# Mutating a minibinder against a Dabb family protein

The target was a Dabb family protein from Eubacteriales.

Target sequence: MMITHVVFFKMKSEALGKTGNENAQELAEKFQKISEKIPGVISTETGHNYNREERFYDMCLNQKFESKEALEKYLVHPLHLKVREFVFQVIDHRIVVDYEFH

Starting minibinder: SSSGSSEERRRRLMAYHGILLIFKANEKREELEEKREKGEISEEEAREMEEEIRELMRDAAEILFRNGYTEDERFSVTEEEVREGVEELADYQ

Predicted complex (target, then binder):
């Protein structure tokens, strides 16, 4: 069973001297880079919601993992933990959805 | 039913609706990637599909947020379970 891991990020309007949109772009790039290095990540796609008046998220991370074990190892991987530090500095909140698929 | 468990069930079924929209977005993304690989889609058509995918994901996020799912909630579910849950939601109006 593969896993879909979806995270909706709502950014702070400003953090670390950058706008929410700038931090959203940087966060997306960070996830893409670590996904290339961490085993078990099948795909990583990011999307930006910049053209809607009612925005419940600014950046969406959509990842596929080989298995639940692969996702669990990714979440505690040192590279991911470093990105997680940045996440908590730049986001207002997030919504996380994981589900199994074939 | 008027208990807290009935309200909790309703919120969970709303989450299943949000997850169903994610399924639809991911199905559309797979279609887009297949068409790109086969050279069967124009830039304009691809942009339209990407906008449709974004709209589905935004709607999913809205449903989840409005029903209180804001942190590290994990759904270990199948597509069938989600579809059944959405059908049950119709009984709640």
């Amino acid at each position: 069973m593969m896993i879909t891991h979806v995270v909706f990020f709502k950014m702070k309007s400003e953090a670390l001297g950058k706008t929410g949109n700038e931090n959203a772009q940087e966060l997306a790039e960070k996830f893409q880079k670590i996904s290339e290095k961490i085993p078990g990540v099948i795909s990583t796609e990011t999307g930006h919601n910049y053209n809607r008046e009612e925005r419940f998220y600014d950046m969406c991370l959509n990842q596929k993992f080989e298995s639940k074990e692969a996702l669990e190892k990714y979440l505690v991987h040192p590279l991911h933990l470093k990105v997680r530090e940045f996440v908590f500095q730049v986001i207002d909140h997030r919504i996380v959805v994981d589900y199994e698929f074939h | 039913s008027s208990s807290g468990s009935s309200e909790e069930r309703r919120r969970r079924l709303m989450a299943y609706h949000g997850i169903l929209l994610i399924f639809k977005a991911n199905e559309k993304r797979e279609e887009l990637e297949e068409k790109r690989e086969k050279g069967e889609i124009s830039e304009e058509e691809a942009r339209e599909m990407e906008e449709e995918i974004r709209e589905l994901m935004r709607d999913a996020a809205e449903i989840l947020f409005r029903n209180g799912y804001t942190e590290d909630e994990r759904f270990s579910v199948t597509e069938e379970e989600v579809r059944e849950g959405v059908e049950e939601l119709a009984d709640y109006q």

Every structure and outcome here came from a model prediction rather than an experiment.

## Helix 2 and the loops flanking the binder's strand

Under M57V/T70G, predicted affinity for the target went down sharply, and the starting design remained the incumbent. Binder M57 had rested against target V6 and F8, while binder T70 had only grazed target R94 and I95. The variant could not be placed reliably on the target. Valine is shorter than methionine and less suited to a helix, and glycine loosens a loop, so either mutation could have been responsible.

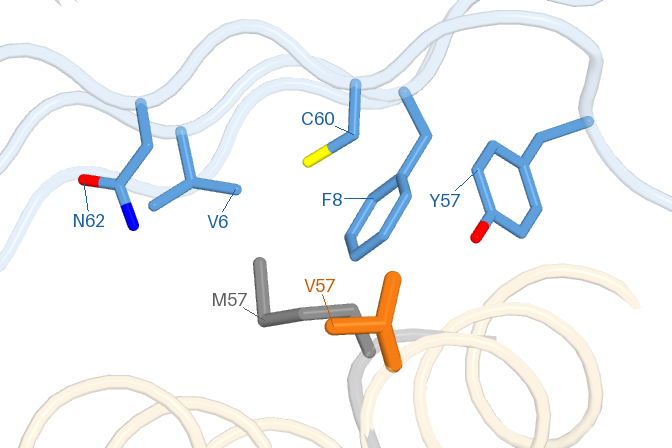
Binder M57V is shown near target V6, F8 and Y57, with the old side chain gray, the new one orange and target residues blue. Dashes in these pictures mark polar contacts in a single prediction; the text goes by what most predictions agree on, which may be fewer bonds.

For the R66K/V77D variant, the computed strength of binding shrank. On helix 2, lysine kept the arginine's contact with target F56, and the loop aspartate kept the valine's backbone hydrogen bond to target E100. Elsewhere, binder I22 lost contact with target Y99. A new negative charge near target D98 and E100 may have been unwelcome.

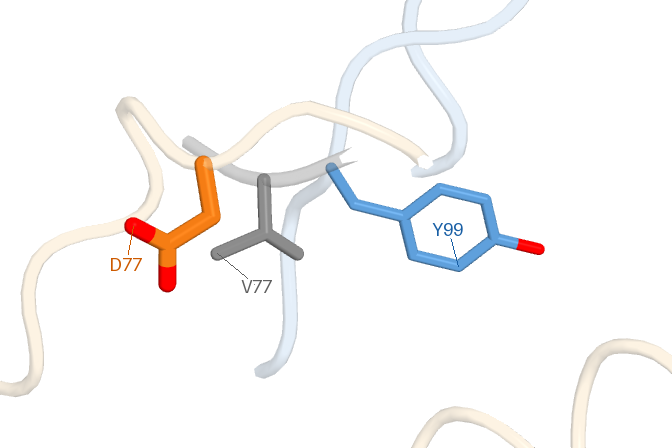
Binder V77D is shown beside target Y99.

For the binder carrying D72R/E73D, modelled association was disfavored relative to the incumbent. Reversing the charge at loop position 72 traded a salt bridge with target R94 for one with target D98, plus packing against target V96. Binder position 73, in the strand, went from brushing that valine to forming a backbone hydrogen bond with it. These plausible new contacts left the decline unexplained.

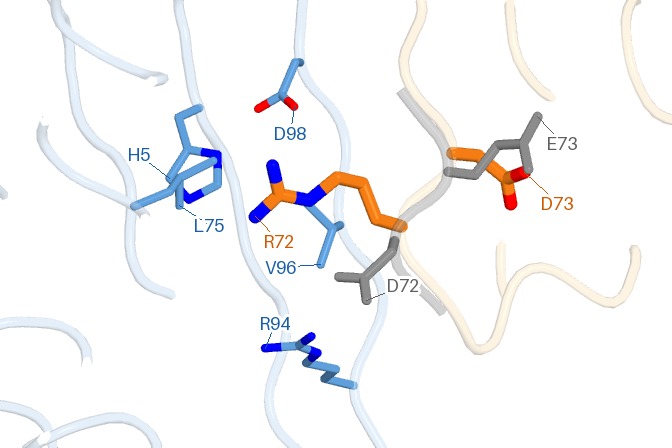
Binder D72R/E73D is shown with target R94, V96 and D98.

Under E71Q/V77N, predicted affinity went down. Binder loop position 71 stayed at the fringe of target R94. The asparagine retained the backbone bond to target E100 and added a hydrogen bond to the backbone of target D98. Both polar replacements of binder V77 had now fared poorly, hinting that valine suited the site, although neither came alone.

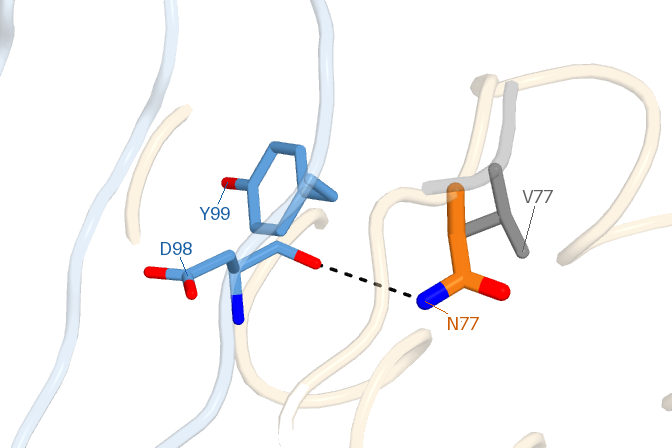
Binder V77N is shown with target D98 and Y99.

For the E71Q/E73D variant, the expected strength of binding shrank. Binder position 71 still skimmed target R94, but position 73 lost its light touch on target V96. Between them, the unchanged D72 lost its salt bridge to target R94. That bridge had also disappeared under D72R/E73D, so its loss may have contributed to both results.

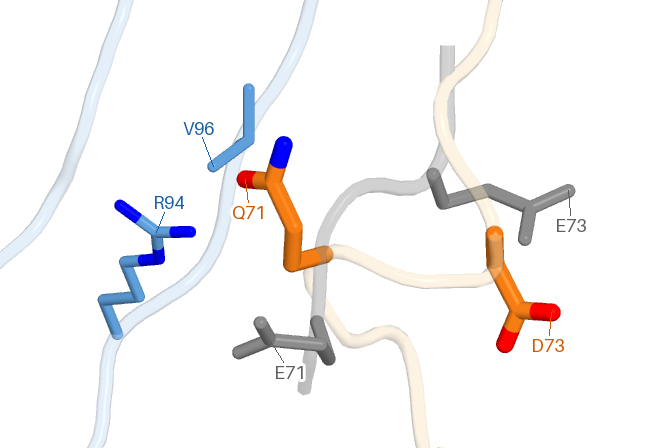
Binder E71Q/E73D is shown with target R94 and V96.

## Helix 2 and the target's aromatic patch

For the binder carrying R66Q, predicted association was on par with the incumbent, and the mutation was not kept. Arginine had lain against target F56, whereas the shorter glutamine hardly reached it. Apparently neither that packing nor the positive charge mattered much.

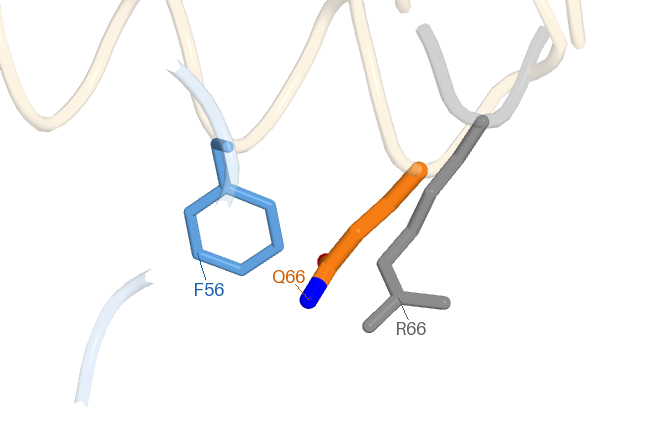
Binder R66Q is shown beside target F56.

Under E51L/Y69P, predicted affinity went up, and this variant became the incumbent. Binder position 51, on helix 2, had no persistent target contact before or after. Loop position 69 merely exchanged a glancing contact with target I95 for one with target H93.

The larger changes lay elsewhere. Binder F65 gained packing against target F8 and Y57, and binder D72 gained a hydrogen bond to the backbone of target R94. Meanwhile, binder I22 parted from target Y99, and binder V77 lost its backbone bond to target E100. Proline may have reshaped the loop, or leucine may have stabilized the helix, but their effects could not be separated.

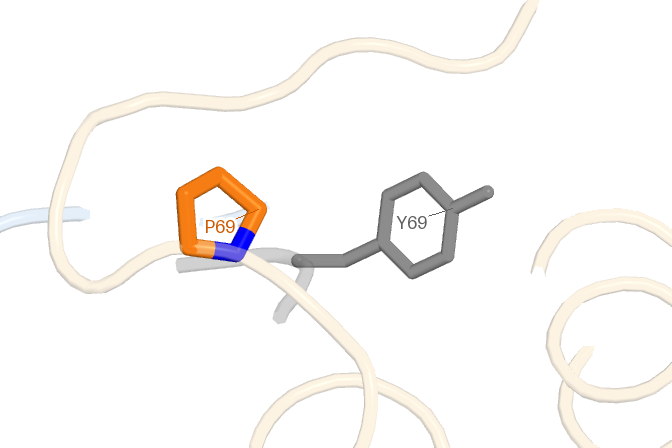
Binder Y69P is shown with the old binder superimposed on the new pose and no target residue near enough to draw.

For the R58Q/A61K variant, the computed strength of binding shrank greatly. Binder position 58 stayed peripheral, shifting from target N49 and Y57 toward F56. Binder A61 had fitted against target F8 and Y57, and lysine still contacted both, but binder L64 lost its packing with target I95. A long, charged side chain probably suited this aromatic patch less well than a methyl group, though R58Q may have shared the blame.

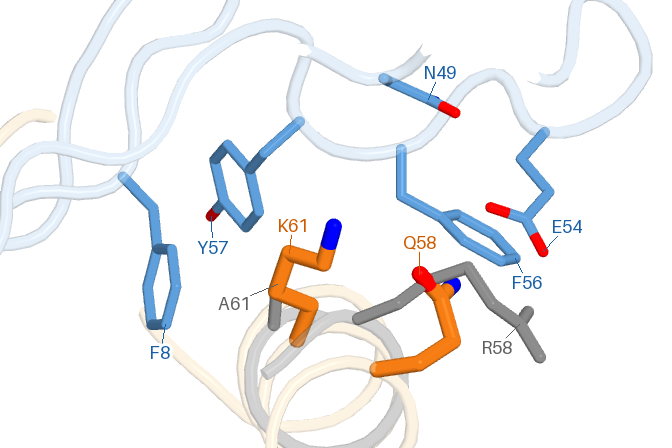
Binder R58Q/A61K is shown with target F8, F56 and Y57.

## The paired strands and the helical face

For the binder carrying E73Y, modelled association was disfavored relative to the incumbent. In the incumbent, binder E73 formed backbone hydrogen bonds with target R94 and V96, and tyrosine preserved only the pairing with V96. Although tyrosine generally suits strands, its bulk may have displaced this end of the binder's strand. A side chain can matter even where the backbone makes the bonds.

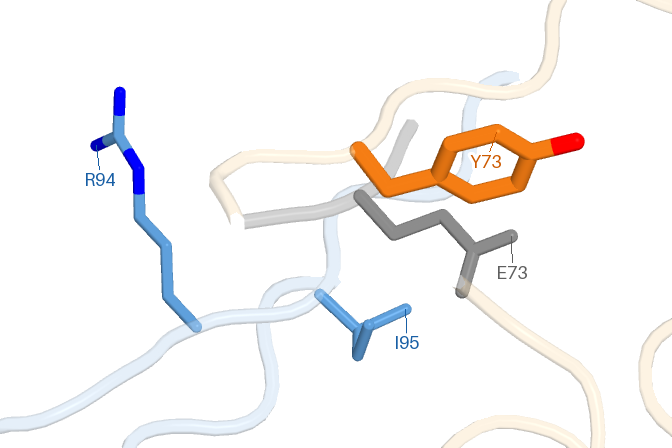
Binder E73Y is shown with target R94 and I95.

Under I22Y/E71I, predicted affinity went down steeply, and no dependable bound arrangement emerged. Binder I22, on helix 1, had nestled among V6, F8 and V97 on the target's sheet, while binder E71 had only brushed target H93 and R94. Crowding that hydrophobic site with a large ring and a hydroxyl seemed the likelier cause, though it was not tested separately.

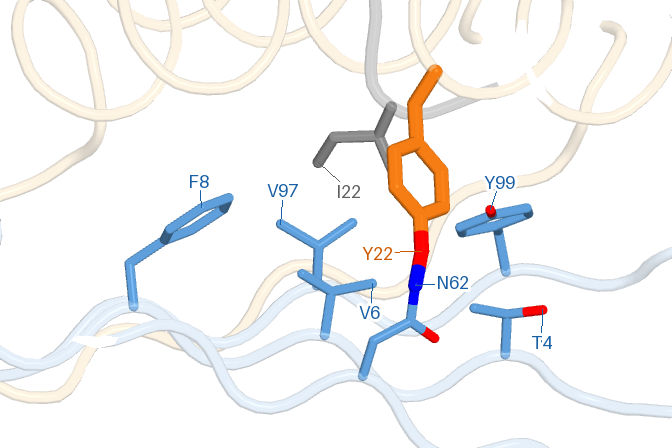
Binder I22Y is shown with target V6, F8, V97 and Y99.

For the N26Y/R74A variant, the expected strength of binding shrank drastically, and the model could not settle on a complex. Binder N26, on helix 1, had hydrogen-bonded to target N62 and Y99, a geometry that tyrosine was unlikely to reproduce. Binder R74, on the strand, had covered target V96 and formed a salt bridge with target D98, albeit near the like-charged target R94. Alanine could supply neither that reach nor that charge, so both mutations put useful contacts at risk.

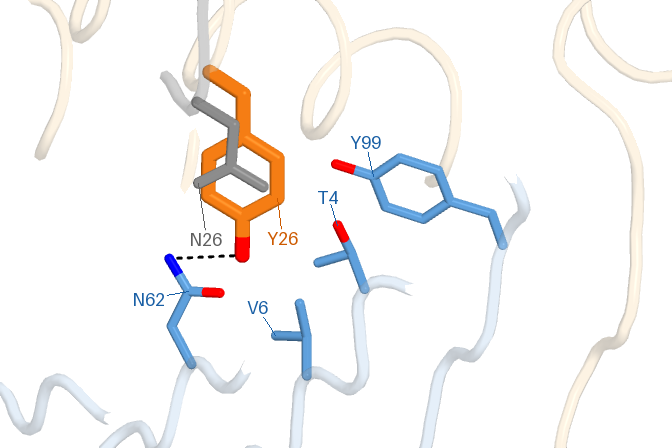
Binder N26Y is shown with target T4, V6, N62 and Y99.

For the binder carrying E30Q, predicted association was about level with the incumbent, which stayed in place. The helix 1 glutamate had formed a salt bridge with target K64, while glutamine found no lasting partner. The bridge evidently contributed little, as often happens when water competes for the charges.

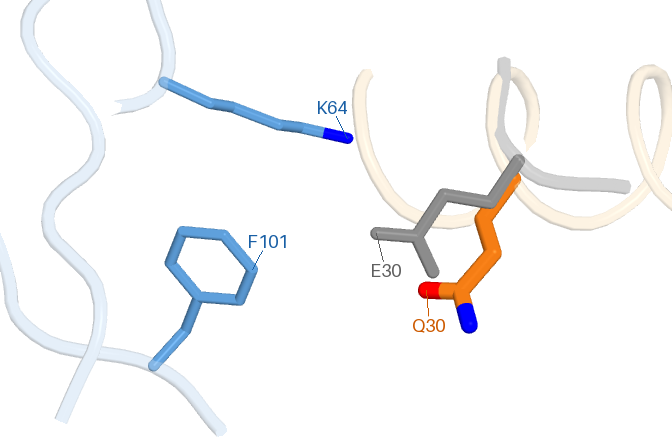
Binder E30Q is shown with target K64 and F101.

Under R58D/E73D, computed affinity went down markedly. Previously peripheral, binder position 58 now packed against target R55 and Y57, with a salt bridge to the former and a hydrogen bond to the latter. However, binder position 73 lost its backbone pairing with target R94, binder D72 lost its salt bridge to the same arginine, and binder F65 left target Y57. Those losses may have outweighed the gains.

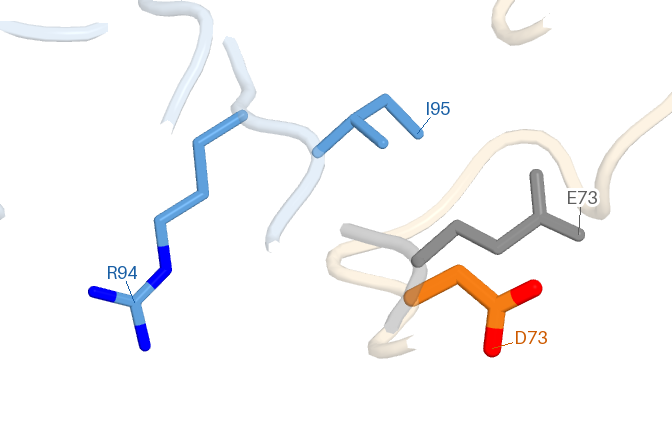
Binder E73D is shown with target R94 and I95.

## The connecting loop and its neighbors on the target's sheet

For the E71Q variant, the predicted strength of binding grew, making it the incumbent with E51L/Y69P retained. Both glutamate and glutamine only grazed target H93 and R94, so the contacts did not explain the gain. The earlier setbacks involving E71Q may have come from its partners, V77N and E73D, although those variants also lacked E51L/Y69P.

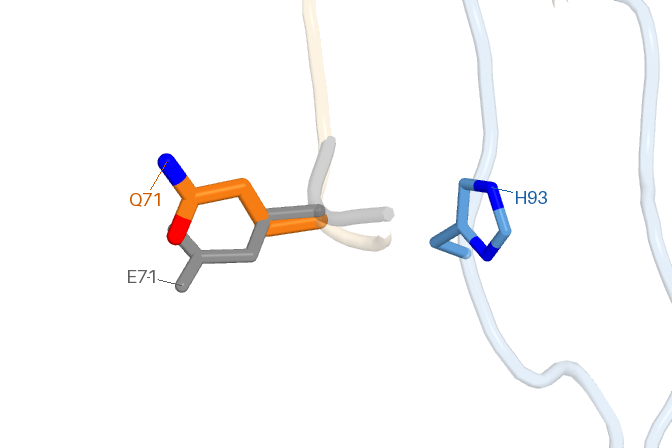
Binder E71Q is shown beside target H93.

For the binder carrying M57Y/E73Y, modelled association was strongly disfavored relative to the incumbent, and its placement became uncertain. Binder M57 had packed against target F8, and binder E73 had paired with target R94 and V96. E73Y had already been unfavorable alone, and a rigid ring in place of the flexible methionine plausibly added to the damage.

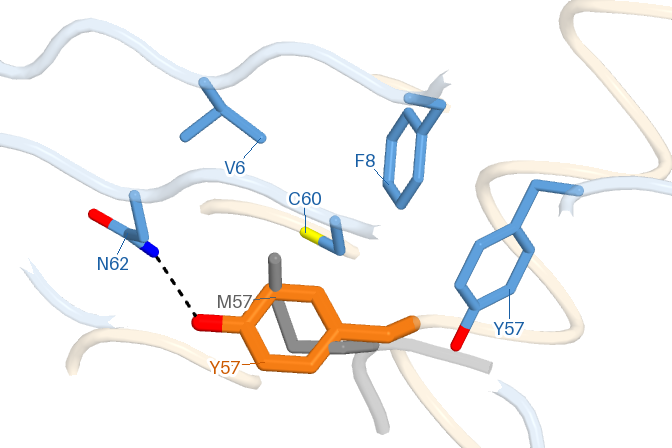
Binder M57Y is shown with target V6, F8 and Y57.

Under P69Y/R74H, predicted affinity went up, and the variant became the incumbent. Binder position 69 reverted to tyrosine, moving its light contact from target H93 back to I95. The histidine still rested on target V96 and replaced the salt bridge to target D98 with a hydrogen bond. Binder D72 and E73 gained packing against target H93 and I95, respectively, and binder E62 was no longer near the like-charged target E54.

Binder F65 gave up its contacts with target F8 and Y57, suggesting that they were dispensable. A closer fit along the strand may have driven the gain, but neither mutation could be credited alone.

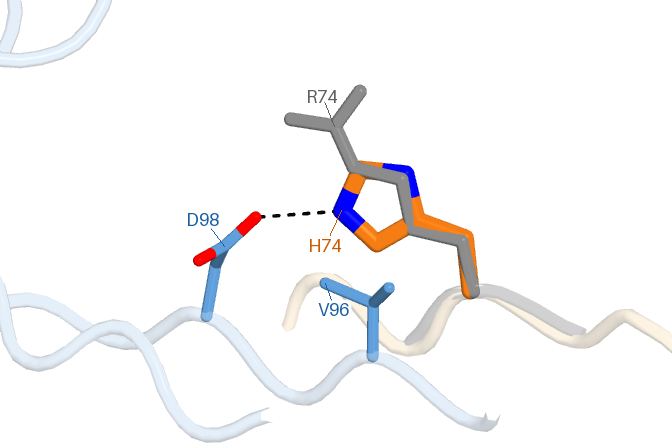
Binder R74H is shown with target V96 and D98.

For the L64Y variant, the computed strength of binding shrank substantially. The helix 2 leucine had sat against target F8 and I95, and tyrosine kept both while also reaching target V97. Binder I19 and I22 gained contact with target Y99, and binder V77 regained its backbone bond to target E100, but binder F75 lost its packing against target V97. The larger ring may have crowded that phenylalanine out, giving a poorer fit despite the added contacts.

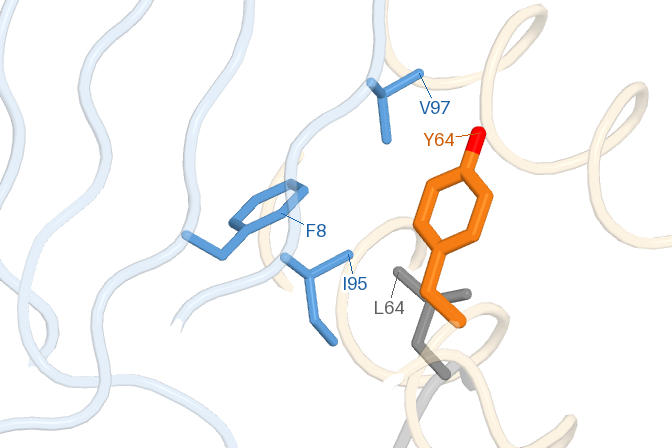
Binder L64Y is shown with target F8, I95 and V97.

## The interface as a whole

The best design was the incumbent produced by P69Y/R74H. With position 69 restored, it differed from the start by E51L/E71Q/R74H. Its predicted binding was far better than the starting design's, and its interface was modelled with confidence.

Final minibinder: SSSGSSEERRRRLMAYHGILLIFKANEKREELEEKREKGEISEEEAREMELEIRELMRDAAEILFRNGYTQDEHFSVTEEEVREGVEELADYQ

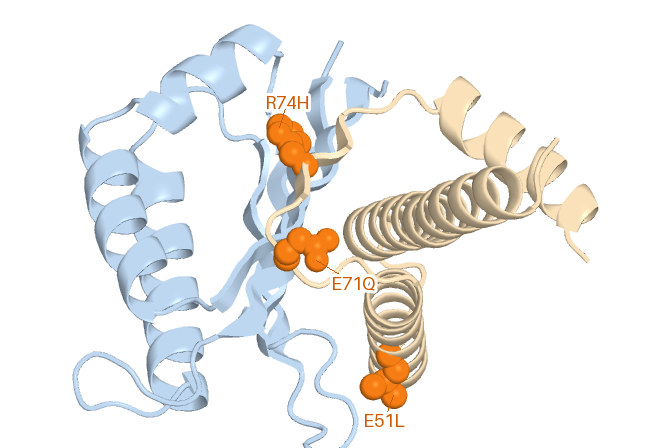
The final complex is shown with the target pale blue, the binder pale orange and the E51L/E71Q/R74H side chains as orange spheres.

The predictions favored a binder that covered the target's hydrophobic V6, F8, I95 and V97 with nonaromatic, nonpolar helix side chains, namely I19, I22, M57 and L64. They also favored keeping binder A61 small against target F8 and Y57, and binder N26 compact and polar beside target N62 and Y99. Of these positions, only 64 was mutated alone. Binder F23, F65 and F75 supplied aromatic packing but were never varied.

Along the target's R94 to D98 strand, the predictions favored backbone pairing through binder E73, F75 and V77. The preferred design supported this with a neutral glutamine at 71, an aspartate at 72 bonding to the backbone of target R94, and a histidine at 74 reaching target V96 and D98. The charges on binder E30 and R66 appeared optional. The changes to avoid, according to the predictions, were tyrosines in the closely packed helical face, replacements of binder E73 and, more tentatively, a shortened side chain at binder position 57, lysine at 61 or polar residues at 77.